# Designing a minibinder for ribosomal protein bL17

The target is bL17, a protein of the large subunit of the bacterial ribosome. Its binding site is mostly helical, with positively charged lysines and arginines alongside hydrophobic leucines and phenylalanines.

Target sequence: MSRHRINGRKLGRNTNQRKALFKGLLNSLIIQEELKTTQTKAKAVQRLFDQLVTKAKPSTVHARRLLHAFLGNKNSVNKLVDDLIKRFGQRQSGFTRVTKLGLRRGDNAQIVKLELVDKSTPDSKQTQETTKSPKETTKNPKN

Starting minibinder, 71 residues: SKEAVLAQFRYNLSEMKKYGSPEGVEEFSELYDFYVDFVLELEEGGEESEEILEFLLDEFSDYFDEFLENQ

Predicted starting complex, target first:
Amino acid sequence: MSRHRINGRKLGRNTNQRKALFKGLLNSLIIQEELKTTQTKAKAVQRLFDQLVTKAKPSTVHARRLLHAFLGNKNSVNKLVDDLIKRFGQRQSGFTRVTKLGLRRGDNAQIVKLELVDKSTPDSKQTQETTKSPKETTKNPKN
Amino acid sequence: SKEAVLAQFRYNLSEMKKYGSPEGVEEFSELYDFYVDFVLELEEGGEESEEILEFLLDEFSDYFDEFLENQ
């Protein structure tokens, strides 16, 4: 819409809100390992996060410096490089999952939960499946 | 579009080379490459791709302004 550089004050205000939103969402995803937002924003954050993970894999001082410039939060960079990369292991993509939560009141925006795929591997999965199939006492090979 | 964003990034790098210090230009060039990689990996036409492109453009433009102010 407005294709002026950053001279426009109105675009600058929208720009600041967009920057704070996406930086906040990315940092929250890294630190809290889950967040709730609209589907469109979750998709954007998911794409950005995938690229951040890929850029964090080398774990070099150079990579950390560039990630800090992008995220603006040293704690997030440290967690991404020191913790999350190791938890993802050999995974090359698909680091997050999106779950629909329903429509938000007022504007009917589709709200989703965006979460890391490895954040709750033992607790969340087993709890859900155990609750779902009590009659077998053991999980069938759900595979 | 990706082309428009990349053209703007190239313009900003060109301006940094004219007016920035050697140290500033080197540091900015590394950030330029980092942001260009994000843009090049995007698929075209997605609704989320346009939001990502605007975010990257705005962020990189702010970095450009900050680098020049510190030169």
């Amino acid at each position: 819409m407005s294709r002026h550089r950053i001279n426009g004050r109105k675009l600058g205000r929208n720009t600041n809100q967009r920057k704070a939103l996406f930086k906040g969402l990315l940092n929250s995803l890294i630190i809290q390992e889950e967040l709730k937002t609209t589907q469109t924003k979750a998709k954007a954050v998911q794409r950005l996060f995938d690229q951040l993970v890929t850029k964090a894999k080398p774990s070099t001082v150079h990579a950390r410096r560039l990630l800090h410039a992008f995220l603006g939060n040293k704690n997030s960079v440290n967690k991404l490089v020191d913790d999350l990369i190791k938890r993802f292991g050999q995974r090359q993509s698909g680091f997050t999952r999106v779950t629909k939560l329903g429509l938000r009141r007022g504007d009917n925006a589709q709200i989703v939960k965006l979460e890391l795929v490895d954040k709750s591997t033992p607790d969340s999965k087993q709890t859900q499946e155990t609750t779902k199939s009590p009659k077998e006492t053991t999980k069938n090979p759900k595979n | 579009s990706k082309e428009a964003v990349l053209a703007q990034f190239r313009y900003n790098l060109s301006e940094m080379k004219k007016y920035g210090s050697p140290e500033g230009v080197e540091e900015f060039s590394e950030l330029y490459d980092f942001y260009v990689d994000f843009v090049l990996e995007l698929e075209e036409g997605g609704e989320e791709s346009e939001e990502i492109l605007e975010f990257l453009l705005d962020e990189f433009s702010d970095y450009f302004d900050e680098f020049l102010e510190n030169q």

All structures and binding outcomes here are computed predictions, not measurements. Each variant changes the binder and is compared with the template, meaning the best design so far.

## Phe34Val + Phe55Asn

Problem: Binder Phe34, in helix 2, rests against target Lys55, Leu66, Leu67 and Phe70. Binder Phe55, in helix 3, meets target Lys19, Phe22, Leu48 and Phe70. If you try Phe34Val + Phe55Asn, what outcome for binding do you anticipate?

Solution: A predicted decline. The variant cannot be placed reliably on the target. Losing both rings probably strips away hydrophobic packing, though this pair cannot separate their contributions.

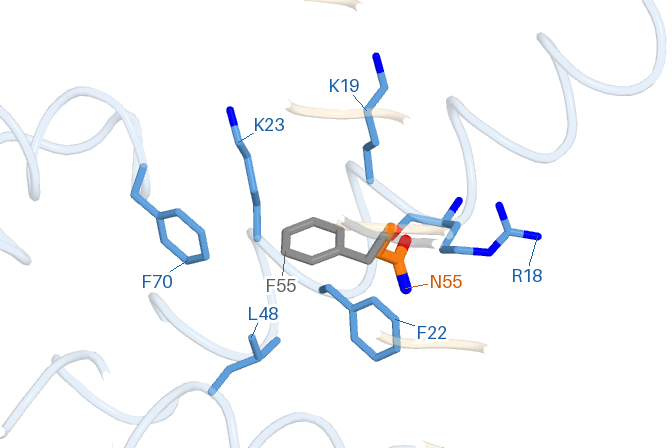
Phe55Asn overlaid on the template's pose near target Lys19, Phe22, Leu48 and Phe70, with the old side chain gray, the new one orange and target residues blue. These views use one predicted model apiece and draw its polar contacts as dashes; a bond that most other predictions lack is treated as absent in the text.

## Tyr35Phe

Problem: Binder Tyr35, in helix 2, leans on target Phe70. What does Tyr35Phe do to affinity?

Solution: It lowers predicted affinity, and no dependable binding arrangement emerges. Phenylalanine keeps the ring, so the hydroxyl seems to matter, although the contacts do not show why.

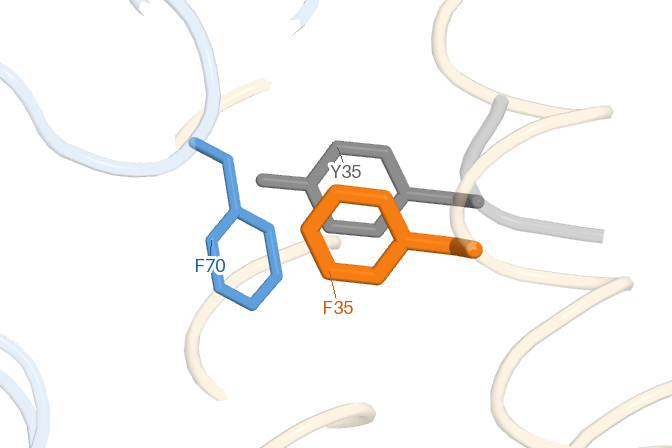
Tyr35Phe beside target Phe70.

## Ser61Lys

Problem: Binder Ser61, in helix 3, has no consistent target contact. With Ser61Lys, does the binder become less sticky?

Solution: Yes, it is predicted to be less sticky, and its placement becomes uncertain. The contacts offer no explanation, though added positive charge may suit this basic target poorly.

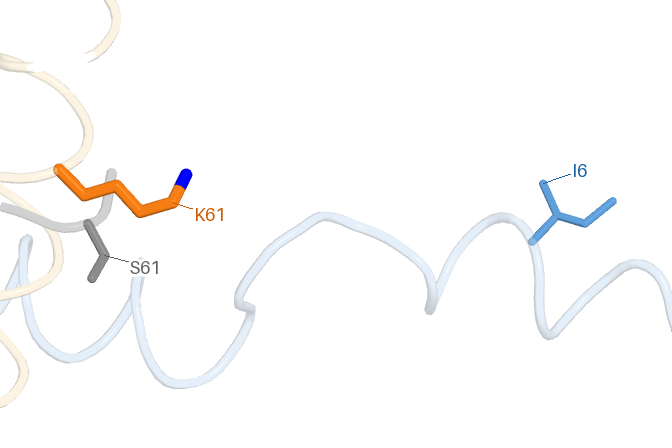
Ser61Lys with target Ile6.

## Phe55Gln

Problem: Binder Phe55 reaches from helix 3 to target Lys19, Phe22, Leu48 and Phe70. How does Phe55Gln alter recognition of the target?

Solution: Predicted recognition worsens, with no convincing bound structure. This time position 55 changes alone. A polar amide is probably a poor substitute for a ring among hydrophobic neighbours, which also fits the earlier asparagine variant.

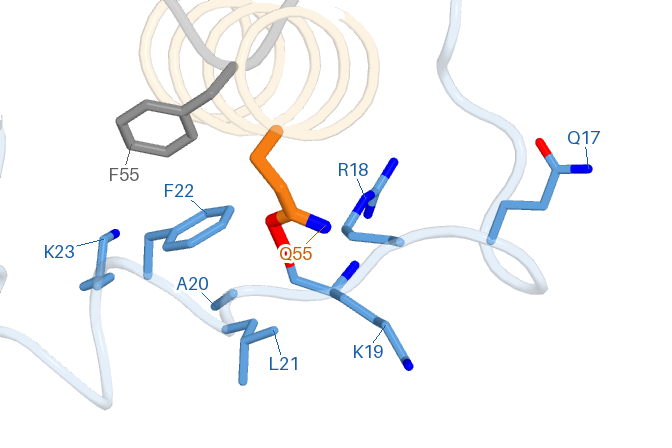
Phe55Gln with target Arg18, Lys19, Phe22 and Lys23.

## Ile52Lys

Problem: Binder Ile52, in helix 3, nestles against target Ala44, Arg47 and Leu48. Tighter or looser binding after Ile52Lys?

Solution: Looser, by prediction, and the new contacts cannot be trusted. Lysine likely disturbs a hydrophobic fit while bringing a positive charge close to target Arg47.

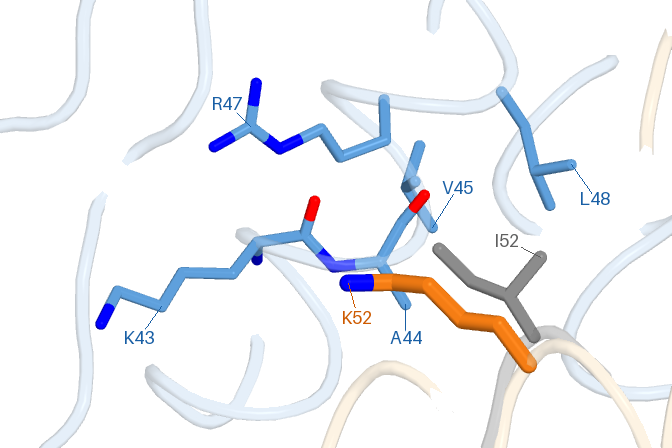
Ile52Lys overlaid on the template's pose near target Ala44, Arg47 and Leu48.

## Asp37Asn

Problem: Binder Asp37, in helix 2, only grazes target Lys55. Does Asp37Asn leave the target bound more firmly than the template does?

Solution: No, less firmly in the prediction, which settles on no clear arrangement. Asparagine is similar in size but neutral, so attraction to target Lys55 may matter more than the light contact suggests.

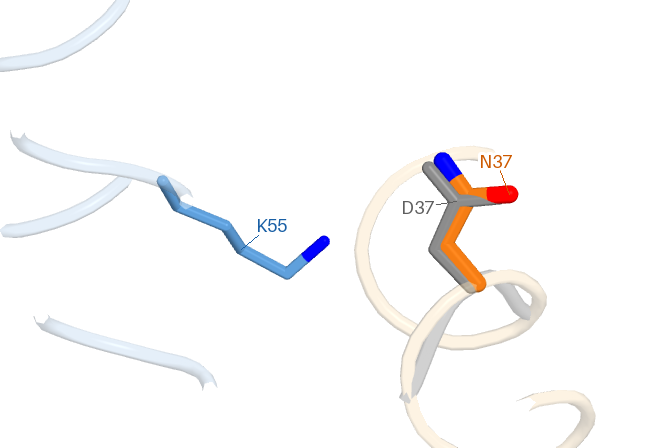
Asp37Asn overlaid on the template's pose beside target Lys55.

## Asp62Met

Problem: Binder Asp62, in helix 3, lies against target Lys19 and forms a salt bridge with it. What would you anticipate for binding from Asp62Met?

Solution: Computed binding declines, leaving the binder's position in doubt. Methionine cannot form the salt bridge, and that loss is the likely cost.

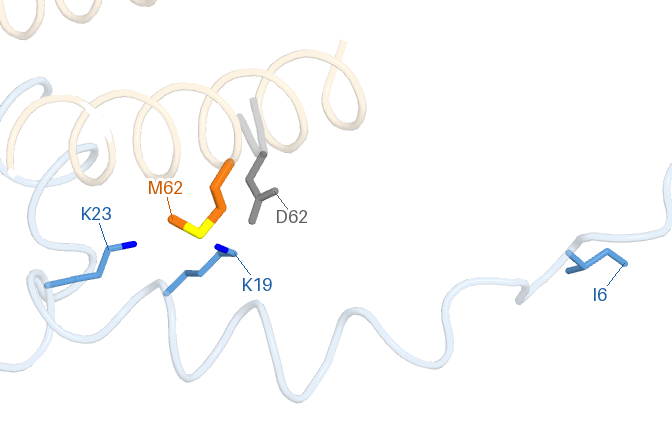
Asp62Met with target Ile6, Lys19 and Lys23.

## Phe38Trp + Glu59Gln

Problem: Binder Phe38, in helix 2, contacts target Leu48, Gln51, Leu52, Lys55 and Phe70. Binder Glu59, in helix 3, touches target Lys19 and forms a salt bridge with target Lys23. What does Phe38Trp + Glu59Gln do to affinity?

Solution: It lowers modelled affinity and yields no reliable complex. Tryptophan may be too bulky, the lost charge may matter, or both.

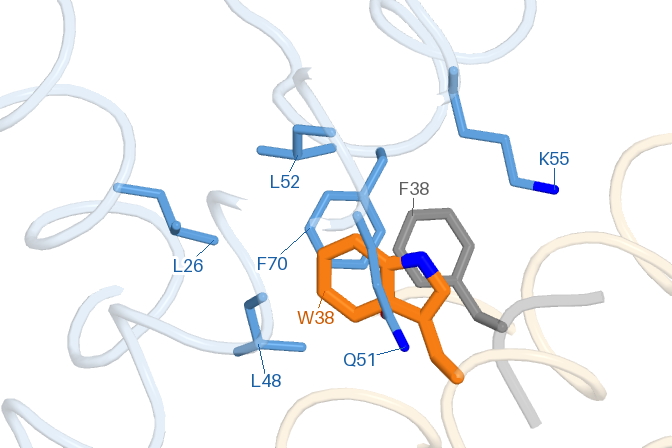
Phe38Trp among target Leu48, Gln51, Leu52, Lys55 and Phe70.

## Tyr63Phe

Problem: Binder Tyr63, in helix 3, rests on target Ala69 and hydrogen bonds to its backbone. Does Tyr63Phe make the binder less sticky?

Solution: Yes, it is expected to be less sticky, with an uncertain bound position. Removing the hydroxyl rules out that hydrogen bond, which plausibly helps anchor this template.

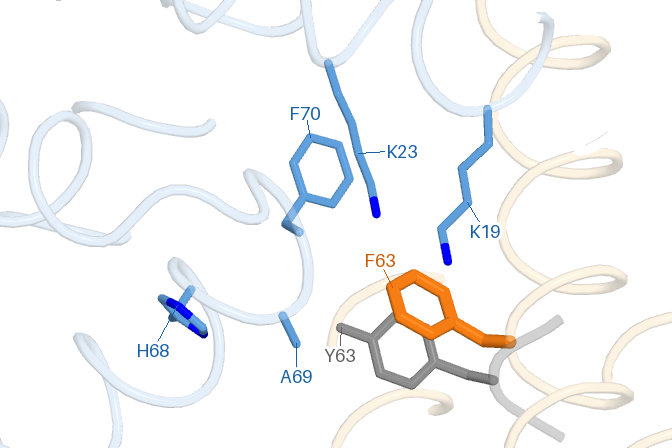
Tyr63Phe with target His68, Ala69 and Phe70.

## Phe38Met

Problem: Binder Phe38 projects from helix 2 toward target Leu48, Gln51, Leu52, Lys55 and Phe70. How does Phe38Met alter recognition?

Solution: Predicted recognition improves, and this variant replaces the starting design as the template. Met38 touches target Gln51 and Phe70, and makes a backbone hydrogen bond to that glutamine. Elsewhere, binder Glu69 gains a salt bridge with target Arg9, while binder Tyr63 loses its hydrogen bond, so that bond is apparently dispensable here. A flexible hydrophobic chain may let the helix settle better than a rigid ring does.

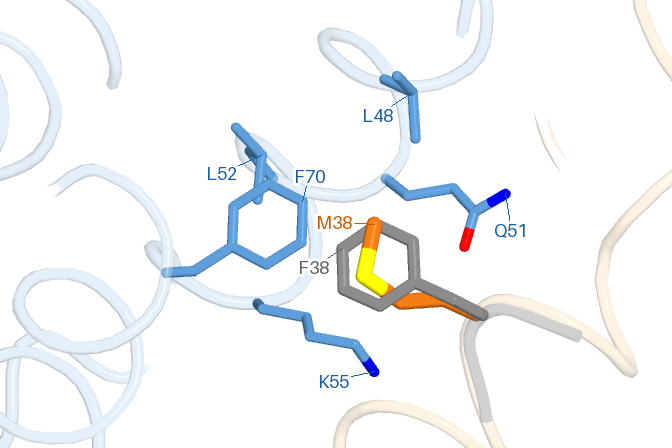
Phe38Met among target Leu48, Gln51, Leu52, Lys55 and Phe70.

## Glu41Lys

Problem: Binder Glu41, in helix 2, just brushes target Gln51. Tighter or looser after Glu41Lys?

Solution: Tighter, as modelled, so Lys41 joins Met38 in the template. The lysine lies against target Gln51, while the bridge from binder Glu69 to target Arg9 disappears. Its longer chain may supply useful packing, which suggests that local fit can outweigh the target's overall positive charge.

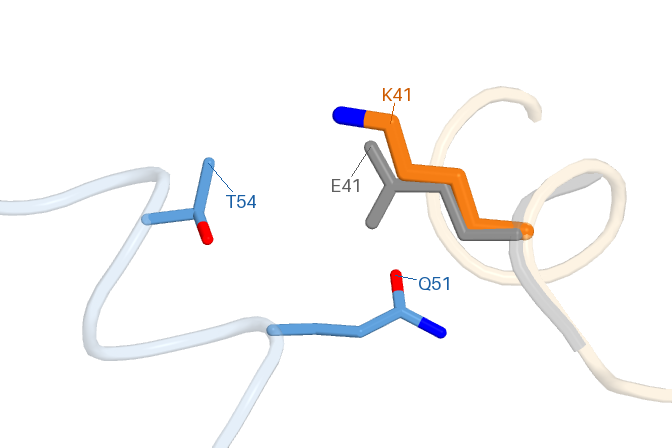
Glu41Lys beside target Gln51 and Thr54.

## Glu51Ile

Problem: In the current template, binder Glu51 in helix 3 sits against target Phe22. Does Glu51Ile leave the target bound more firmly?

Solution: No, predicted binding is about as firm, and the template stays. Ile51 touches target Phe22, Thr40 and Ala44, and binder Glu43 gains a salt bridge with target Arg47. The extra contacts bring no clear benefit, for reasons they do not reveal.

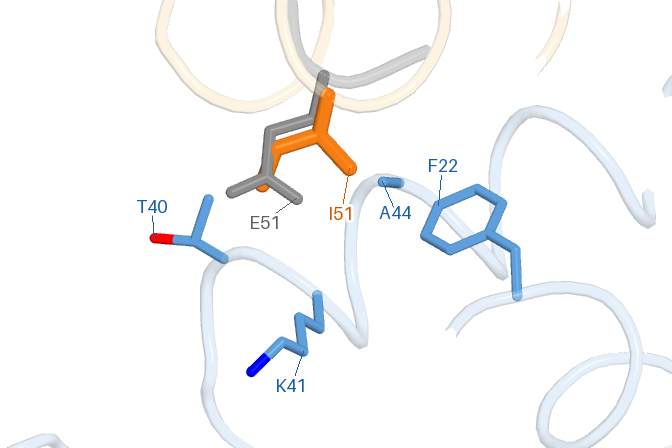
Glu51Ile with target Phe22, Thr40 and Ala44.

## Phe34Gln

Problem: Binder Phe34, in helix 2, fits against target Lys55, Leu66, Leu67 and Phe70. What outcome do you anticipate from Phe34Gln?

Solution: A large decline in predicted binding, with no credible docked arrangement. This mostly hydrophobic patch probably needs a broad nonpolar partner. Glutamine is polar, and the valine tried earlier in a pair is much smaller than the ring.

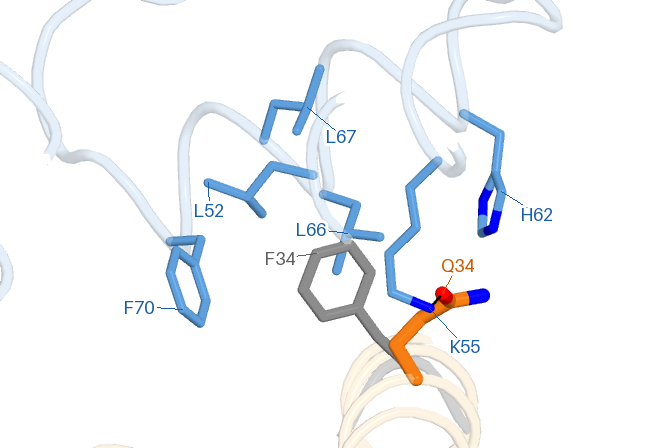
Phe34Gln among target Lys55, Leu66, Leu67 and Phe70.

## Asp65Gln

Problem: Binder Asp65, in helix 3, makes only glancing contact with target Arg3. What does Asp65Gln do to affinity?

Solution: It leaves computed affinity essentially unchanged and is not kept. Gln65 finds no lasting target partner, suggesting that this peripheral position contributes little.

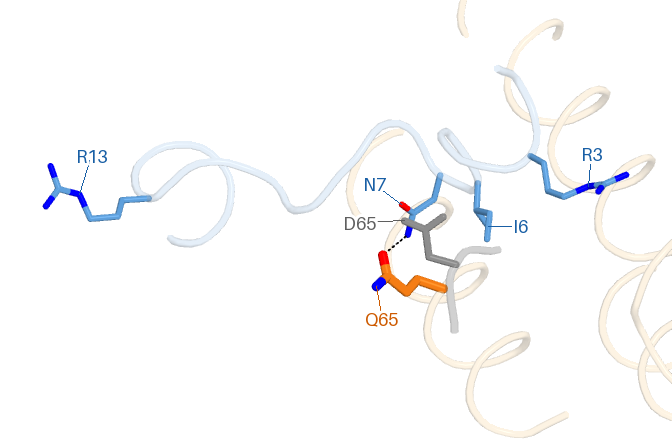
Asp65Gln with target Arg3, Ile6, Asn7 and Arg13.

## Gln8Glu + Glu59Met

Problem: Binder Gln8, in helix 1, has no regular target contact. Binder Glu59, in helix 3, touches target Lys19 and pairs its charge with target Lys23. With Gln8Glu + Glu59Met, does the binder become less sticky?

Solution: No, it is predicted to be about equally sticky, so the template stands. Glu8 skims target Arg5, Ile6 and Asn7, and Met59 meets target Lys19, Lys23 and Phe70. Binder Glu54 also picks up contact with target Arg18. New packing may offset the lost salt bridge, or the two changes may cancel.

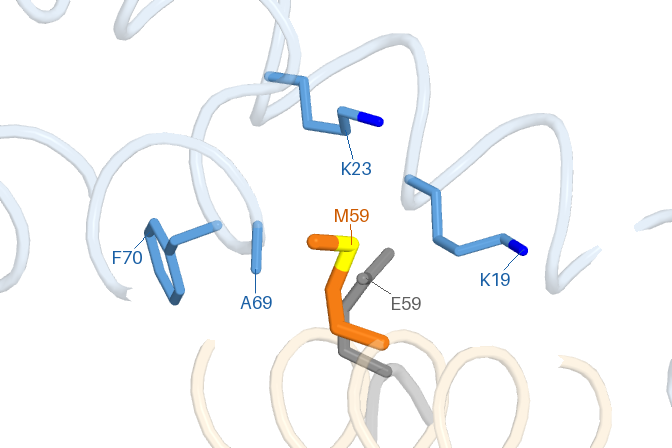
Glu59Met with target Lys19, Lys23, Ala69 and Phe70.

## Tyr11Leu

Problem: Binder Tyr11, in helix 1, makes no persistent contact with the target. How does Tyr11Leu alter recognition?

Solution: Modelled recognition is about the same, and the change is set aside. Leu11 does not engage the target either, consistent with a position outside the interface.

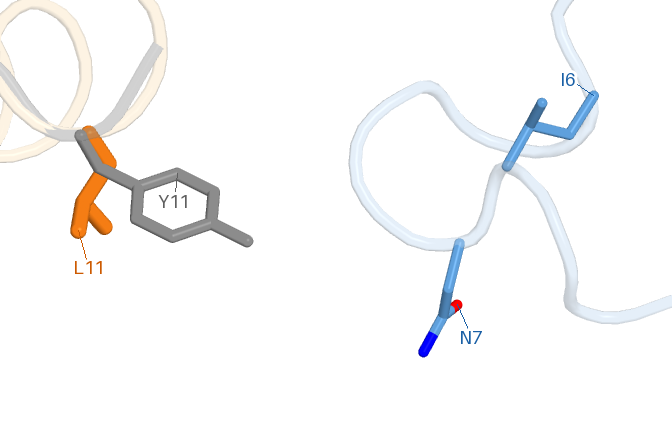
Tyr11Leu with target Ile6 and Asn7.

## Tyr35Ile

Problem: Binder Tyr35, in helix 2, lies against target Phe70. Tighter or looser after Tyr35Ile?

Solution: Far looser, by prediction, with no trustworthy placement. A short, branched side chain probably cannot reproduce tyrosine's fit. Since phenylalanine also fares worse in an earlier template, both ring and hydroxyl may contribute.

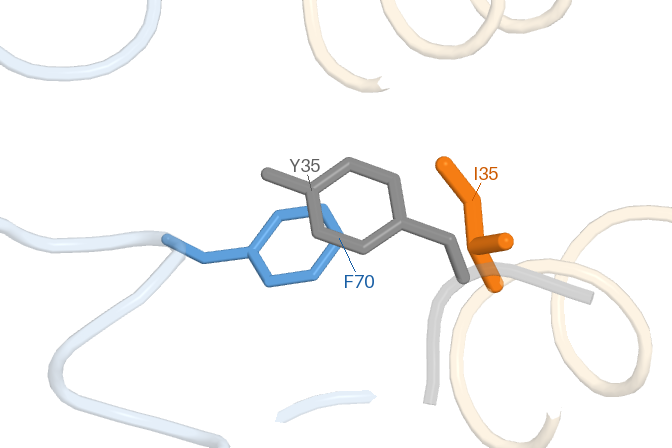
Tyr35Ile beside target Phe70.

## Glu54Ala + Glu59Met

Problem: In binder helix 3, Glu54 has no stable target partner, while Glu59 touches target Lys19 and forms a salt bridge with target Lys23. Does Glu54Ala + Glu59Met leave the target bound more firmly than the template does?

Solution: Yes, more firmly in the prediction, and both changes are kept. Ala54 and binder Phe55 now contact target Arg18, and Met59 lies against target Lys19, Lys23 and Phe70. Alanine may let the helix sit closer while methionine extends the hydrophobic surface. Glu59Met gives no gain when paired with Gln8Glu, but neither of the present changes is tested alone, so the credit belongs to the pair.

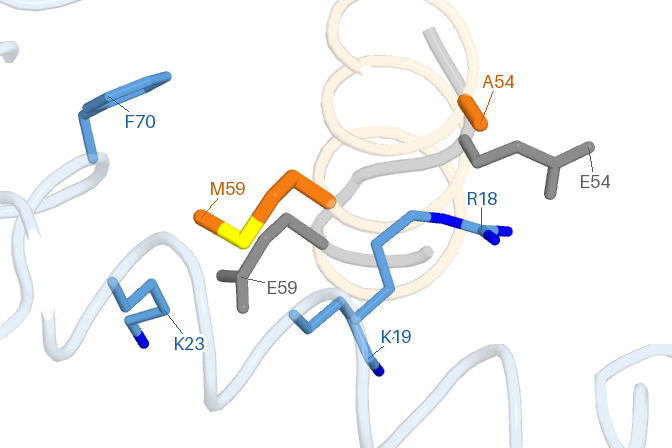
Glu54Ala + Glu59Met with target Arg18, Lys19, Lys23 and Phe70.

## The final design

The best design carries Phe38Met + Glu41Lys + Glu54Ala + Glu59Met. Its predicted binding is far better than the starting design's, and its interface is modelled with confidence.

Final sequence: SKEAVLAQFRYNLSEMKKYGSPEGVEEFSELYDFYVDMVLKLEEGGEESEEILAFLLDMFSDYFDEFLENQ

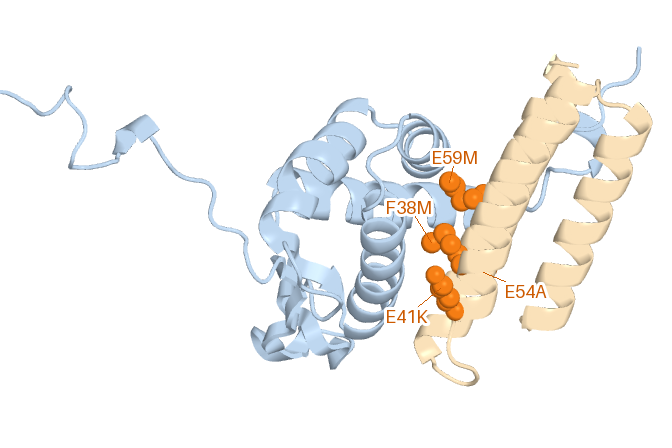
The whole final complex, with the target pale blue, the binder pale orange and side chains that differ from the start as orange spheres.

## What this target wants from a binder

The predictions favor a hydrophobic face on binder helices 2 and 3, gathered around target Phe70 and nearby leucines. In the binder, that means phenylalanine at 34 and 55, tyrosine specifically at 35, and a nonpolar residue such as isoleucine at 52. Flexible methionine is preferred to phenylalanine at 38. Small Ala54 and flexible Met59 help as a pair, lying against the target's long basic side chains.

Around that face, the predictions favor acidic binder residues at 37 and 62, opposite target Lys55 and Lys19. Charge is best judged position by position, because lysine is preferred to glutamate at binder position 41, beside target Gln51.

The binder changes to avoid, by these predictions, are polar replacements at 34, 52 or 55, phenylalanine or isoleucine at 35, neutral residues at 37 or 62, and lysine at 61. Tyr63Phe is also unfavorable, at least in the starting design. The changes tried at binder positions 11, 51 and 65 make little predicted difference.